# Tuning a nanobody against a MoaD/ThiS family protein

The surface covered by this nanobody consisted mostly of loops, together with a few strand residues, a short piece of helix and the chain's C-terminal tail. It belonged to a MoaD/ThiS family protein from a Nitrospinota bacterium. All structures and binding effects described here were computed, not measured.

Target sequence: MRIILLPKGEEQEFSGRRRVAEVLKALDILPETVLVVKDNTLVTADEMVEADAVLRIIPVISGGHSGEMYQVS

Starting nanobody: EVQLVESGGGLVQAGGSLRLSCAASGRTSSIEVLGWFRQAPGKERTFVARIYTGNGPTYYADSVKGRFTISRDNAKNTVYLQMNSLKPEDTAIYYCAALELSGDGYLEIYWGQGTQVTVSS

Predicted complex (target, then binder):
Amino acid sequence: MRIILLPKGEEQEFSGRRRVAEVLKALDILPETVLVVKDNTLVTADEMVEADAVLRIIPVISGGHSGEMYQVS
Amino acid sequence: EVQLVESGGGLVQAGGSLRLSCAASGRTSSIEVLGWFRQAPGKERTFVARIYTGNGPTYYADSVKGRFTISRDNAKNTVYLQMNSLKPEDTAIYYCAALELSGDGYLEIYWGQGTQVTVSS
């Protein structure tokens, strides 16, 4: 699966089917600090994702200005 | 264009409770997540709780689990934060946030102006 870290767009690869939480742990990311998008749909940390999934990870810890936008597809 | 208005902040003694409200207005039909963040003096804004629309799951920061409960009134586009067993370290400005996932493949984040919560020992 491909992992895209927004806003910079850095990519990571993981093999096999796994939970979103396992991906976040491997990246040293706390689940509460991010949103995860798969196929233009928000997914939660406990969801299983398939080996061919593309996940976009969006940080939500630091507040920015209203109307911040992230390309997620 | 989503506007968020928080209310319900105030001064409370440790061990007490407060209920925060956040009313969302404007283009609210595409909101995917409503949530609460807080900013303590001299610190960065940190996540508190979020709720996904459509009876989706809730998430909490470890520091508030078991004490805070996020809930939503679907008919009013209003999200609530019930804060129980308050501690001095809960003192912060509490911000409401709304996340909109557009059909164009963009996620937008909107913030409220914040409401002050002060917990005295």

Residues are numbered sequentially along each chain, not by an antibody scheme.

## 1. Y106I

The first mutant replaced Tyr106, in the binder's CDR3, with isoleucine. The starting design had no reliable pose, so the tyrosine's contacts were unknown. Predicted binding was stronger, and the mutant became the best design so far. Ile106 rested against target Met69, suggesting that a compact aliphatic group suited that flexible, nonpolar partner.

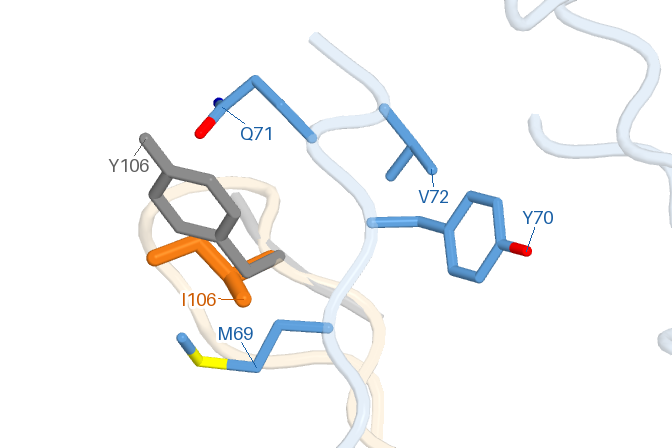
Y106I near target Met69, Tyr70, Gln71 and Val72, with the old side chain gray, the new one orange and target residues blue. In every panel, a dashed line is a polar contact in that particular model; the description keeps to bonds found in a majority of the models.

## 2. Y52V

Binder Tyr52, in CDR2, lay against target Thr44 and was changed to valine. Computed binding went down, so tyrosine stayed. The mutant could not be placed with confidence; valine may have been too short to replace the ring.

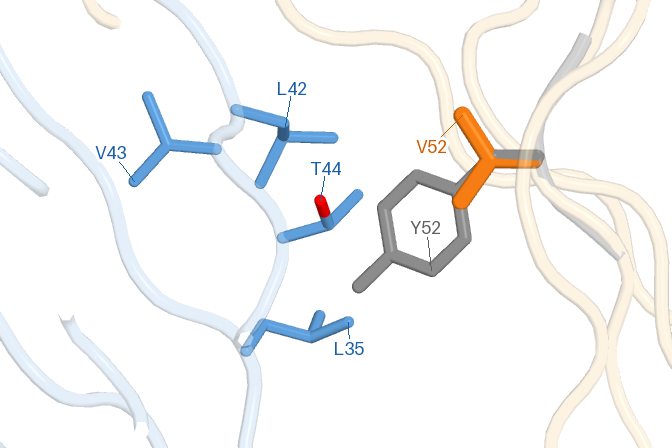
Y52V laid onto the earlier pose, beside target Leu35, Leu42, Val43 and Thr44.

## 3. Y52L

Leucine was next tried in place of the same tyrosine, next to target Thr44. Predicted affinity was lower than for the best design so far, and again no dependable pose emerged. A longer aliphatic chain apparently could not stand in for tyrosine either.

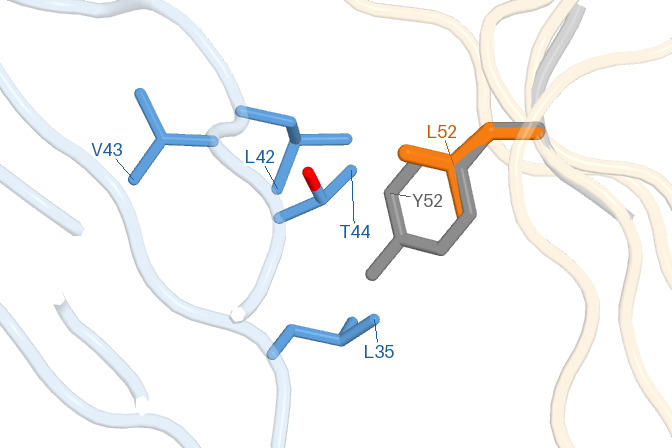
Y52L overlaid on the earlier pose, with target Leu35, Leu42, Val43 and Thr44.

## 4. L101I

In CDR3, Leu101 touched target Asn40 and Thr41 before being exchanged for its isomer, isoleucine. Predicted affinity increased, and the substitution was kept.

Ile101 retained both partners and also reached target Val37 and Val72, so branching nearer the backbone probably fitted this spot better. In CDR1, binder Glu32 and Val33 gained contacts around target Leu42, while binder Phe37, Glu108 and Ile109 lost contacts elsewhere.

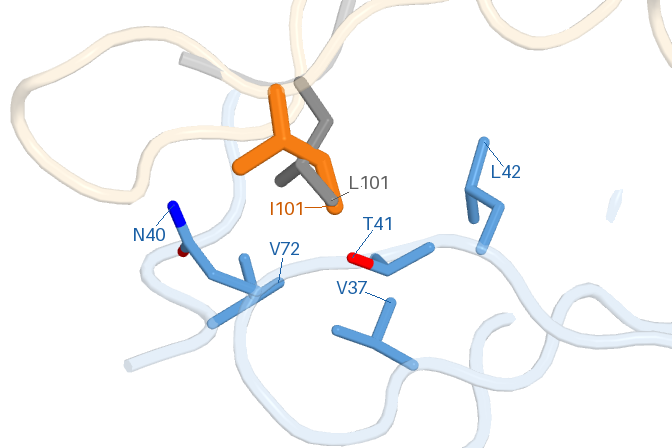
L101I among target Val37, Asn40, Thr41, Leu42 and Val72.

## 5. Y52F

Binder Tyr52, now against both Leu42 and Thr44 of the target, became phenylalanine, losing only its hydroxyl. Predicted binding was much weaker, and the mutant, which had no trustworthy pose, was dropped. Together with valine and leucine, this suggested that the whole tyrosine mattered, although no modelled hydrogen bond explained the hydroxyl's importance.

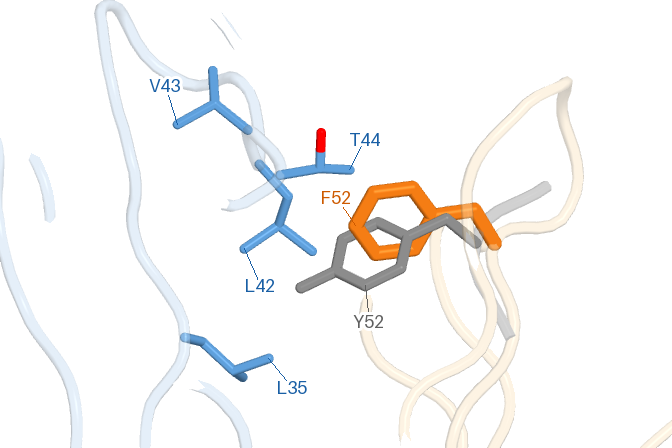
Y52F beside target Leu35, Leu42, Val43 and Thr44.

## 6. L107A

Leu107 of CDR3 nestled against target Leu42, Ile58 and Tyr70, and its backbone hydrogen-bonded to that of Tyr70. When it was trimmed to alanine, computed binding went down sharply, so leucine remained.

Ala107 kept the backbone bond and touched target Val72, but leucine's packing was gone, and other contacts rearranged. Backbone pairing seemingly could not make up for the missing hydrophobic bulk.

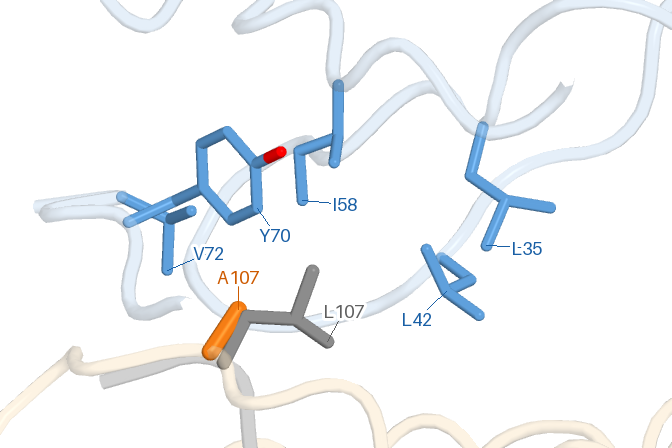
L107A with target Leu35, Leu42, Ile58, Tyr70 and Val72.

## 7. G105Y

Tyrosine replaced CDR3's Gly105, whose backbone hydrogen-bonded to target Gln71 and to the backbone of Val72. Predicted affinity decreased greatly, and glycine was retained. No reliable pose was found, perhaps because the closely paired chains left no room for a side chain.

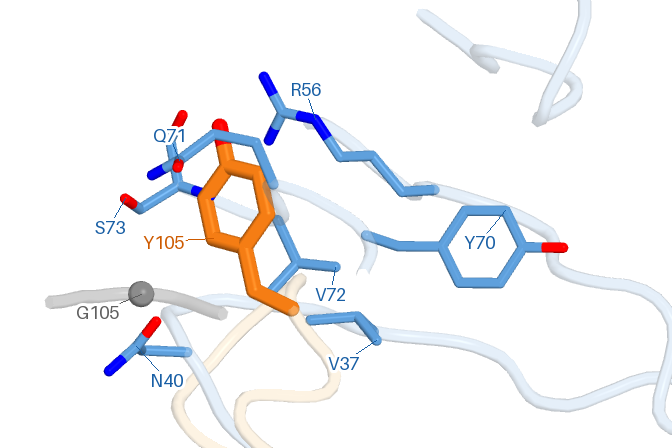
G105Y laid onto the earlier pose, near target Val37, Asn40, Gln71 and Val72.

## 8. I106V

Binder Ile106, in contact with target Met69, was shortened to valine. Predicted binding was essentially unchanged. Val106 still met the methionine, so the extra carbon appeared dispensable, but isoleucine stayed in the best design so far.

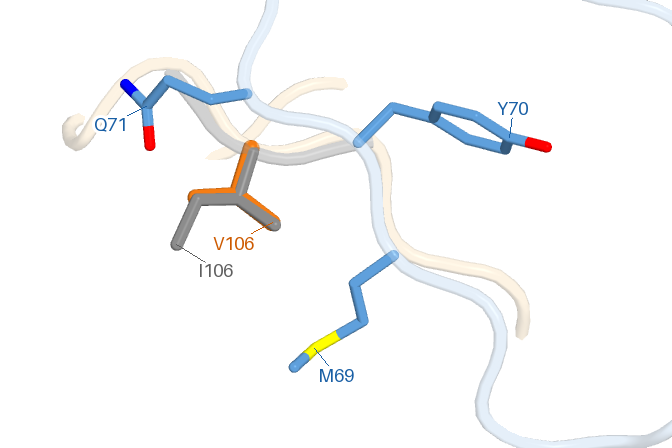
I106V beside target Met69, Tyr70 and Gln71.

## 9. I109N

Ile109 of CDR3, which only grazed target Glu68, became asparagine. Predicted affinity was far lower, and the substitution was discarded.

Asn109 touched target Glu68 and Met69 and hydrogen-bonded to the backbones of Met69 and Tyr70. However, the nanobody shifted: CDR1 lost its hold on target Thr41 and Leu42, and binder Asp62 approached the similarly charged target Glu32. The local gains probably came at the expense of the wider interface.

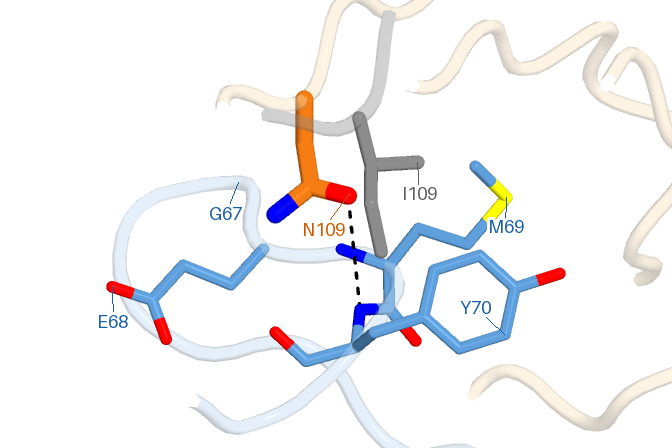
I109N with target Gly67, Glu68, Met69 and Tyr70.

## 10. G105S

Serine was tried at binder Gly105, the backbone partner of target Gln71 and Val72. Computed binding went down steeply, and the mutant, lacking a credible pose, was set aside. Since small and large side chains both fared badly, the position likely depended on glycine's minimal size or backbone freedom.

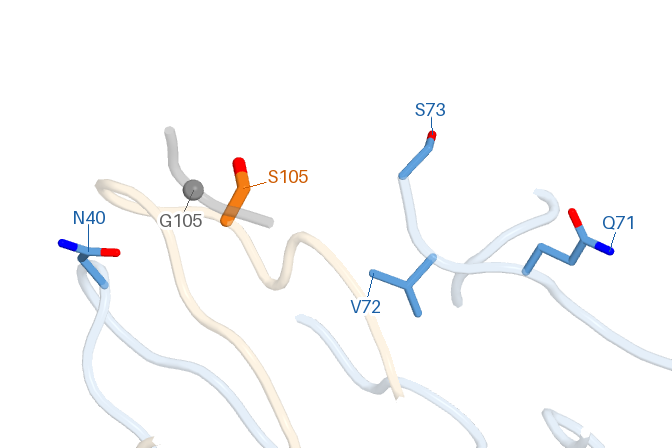
G105S near target Asn40, Gln71, Val72 and Ser73.

## 11. E32Q

The binder's Glu32, in CDR1, leaned on target Thr41 and Leu42 and hydrogen-bonded to the Leu42 backbone. With glutamine in its place, predicted binding was stronger, giving a new best design so far.

Gln32 bonded to the backbones of both Asn40 and Leu42 of the target. An amide can donate hydrogen bonds as well as accept them, which plausibly gave it the edge over a carboxylate. Binder Phe37 and Tyr59 also picked up target Val60 and Ala45, respectively.

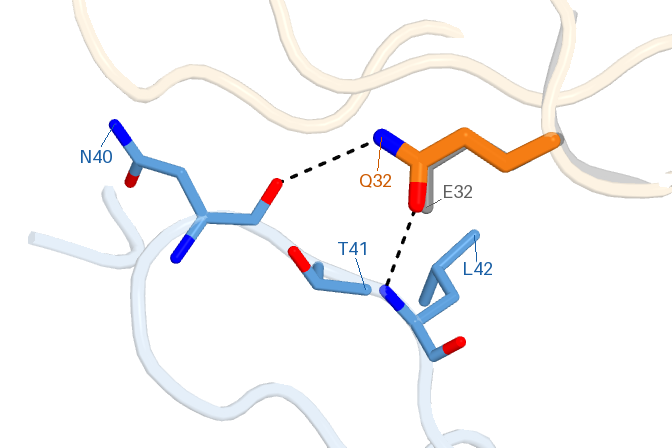
E32Q beside target Asn40, Thr41 and Leu42.

## 12. I109V

Binder Ile109, by now without a consistent target contact, was changed to valine. Predicted affinity held about level, and isoleucine stayed. Val109 merely brushed target Ile61, and binder Tyr59 lost its packing against target Ala45. Unlike asparagine, a similar nonpolar residue seemed to be tolerated here.

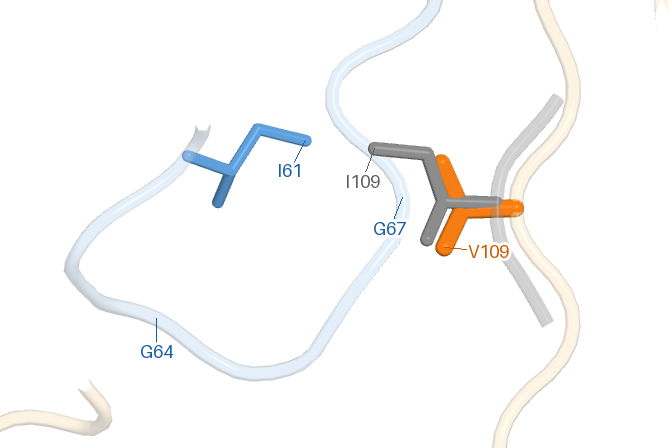
I109V with target Ile61, Gly64 and Gly67.

## 13. R50V

Arg50 of CDR2 hydrogen-bonded to the backbones of target Pro31, Glu32 and Val34 and lay against target Glu32 and Leu35. Substituting valine made predicted binding much weaker, so arginine was kept.

Val50 found no lasting partner, the pose moved, and binder Gln32 lost its bonds. Arginine's long reach and hydrogen-bond donors, well suited to backbone carbonyls, probably helped to orient the whole nanobody.

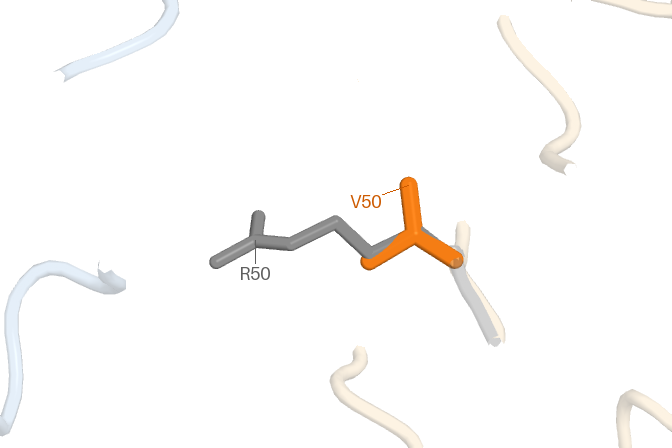
R50V with the old binder laid onto the new pose and no target residue near enough to draw.

## 14. P57V

Pro57, also in CDR2, sat against target Thr44 and was replaced by valine. Computed binding went up, and the substitution was carried forward.

Val57 still touched Thr44, which now also hydrogen-bonded to binder Asn55, although binder Tyr59 no longer packed against target Ala45. Removing proline's rigid ring may have let the loop settle around the threonine.

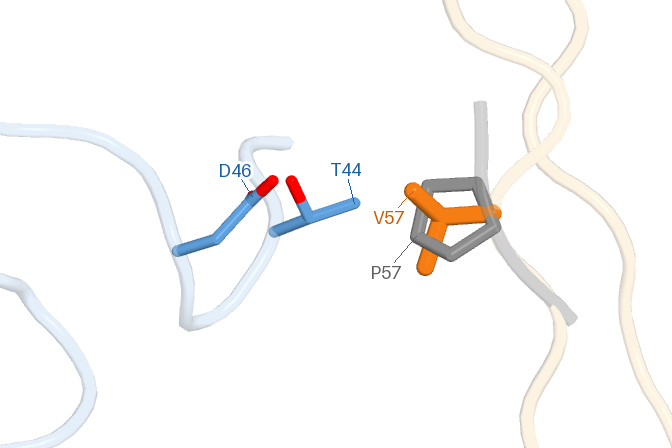
P57V beside target Thr44 and Asp46.

## 15. V33A

Alanine replaced CDR1's Val33, a neighbor of target Leu42. Predicted affinity decreased, and valine stayed. Ala33 scarcely reached Leu42, and binder Leu107 lost contact with it too. Poorer burial of that leucine likely outweighed a new contact between binder Gln32 and target Thr41.

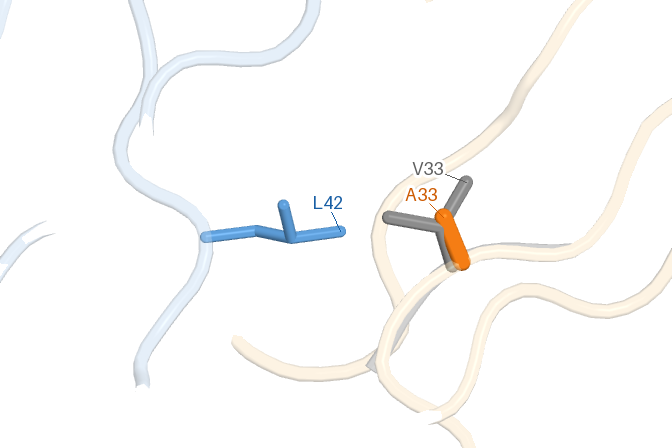
V33A next to target Leu42.

## 16. L99A

Leu99 of CDR3 bridged target Leu35 and Leu42 before being cut back to alanine. The mutant's predicted affinity was lower, so it was not kept. Ala99 only skimmed the two leucines, presumably leaving the hydrophobic patch underfilled. Among other rearrangements, binder Asn55 lost its bond to target Thr44.

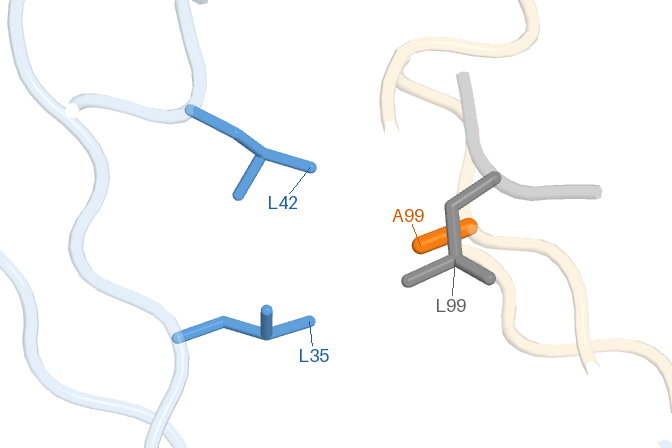
L99A with target Leu35 and Leu42.

## 17. D104S

Asp104, in CDR3, hydrogen-bonded through its backbone to target Gln71 and was changed to serine. Computed binding stayed about the same, and aspartate remained. Ser104 made the same bond, consistent with a contact that owed little to the side chain.

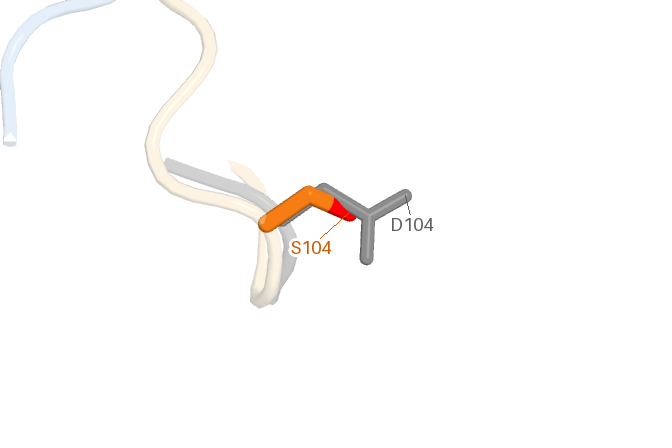
D104S, with no target residue close enough to draw.

## The resulting design

The best design overall was E32Q/P57V/L101I/Y106I. Its predicted binding was far stronger than that of the starting nanobody, and its interface was modelled with confidence.

Final sequence: EVQLVESGGGLVQAGGSLRLSCAASGRTSSIQVLGWFRQAPGKERTFVARIYTGNGVTYYADSVKGRFTISRDNAKNTVYLQMNSLKPEDTAIYYCAALEISGDGILEIYWGQGTQVTVSS

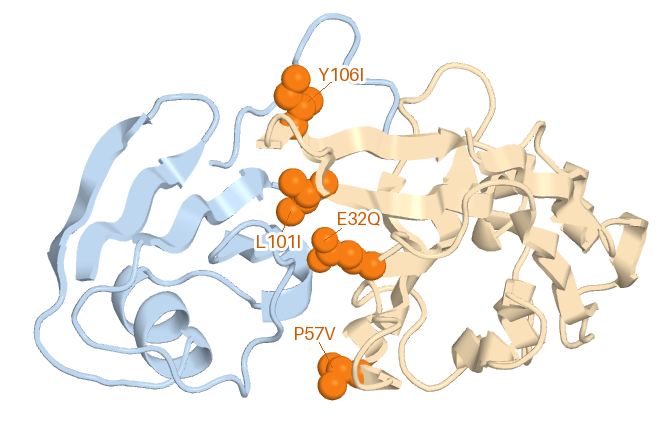
The final complex, with the target pale blue, the binder pale orange and the E32Q/P57V/L101I/Y106I side chains as orange spheres.

## What this target wants from a binder

The predictions favored hydrophobic cover for target Leu42 and its neighbors Leu35 and Val37, supplied by binder Val33, Tyr52, Leu99, Ile101 and Leu107. They also favored side chains that could hydrogen-bond to the target's backbone, notably binder Arg50 and Gln32, and valine over proline at binder position 57, beside target Thr44.

Along the target's tail, the preferred arrangement paired the backbones of binder Gly105 and Leu107 with target Val72 and Tyr70, while isoleucine or valine at binder position 106 met target Met69. In the final model, framework Phe37 and Phe47 also covered target Val60, and binder Lys65 formed a salt bridge with target Glu32, though no mutant tested these positions.

The predictions argued against replacing binder Arg50, Tyr52 or Gly105, shrinking Val33, Leu99 or Leu107 to alanine, or putting asparagine at position 109, where new hydrogen bonds came with a displaced pose.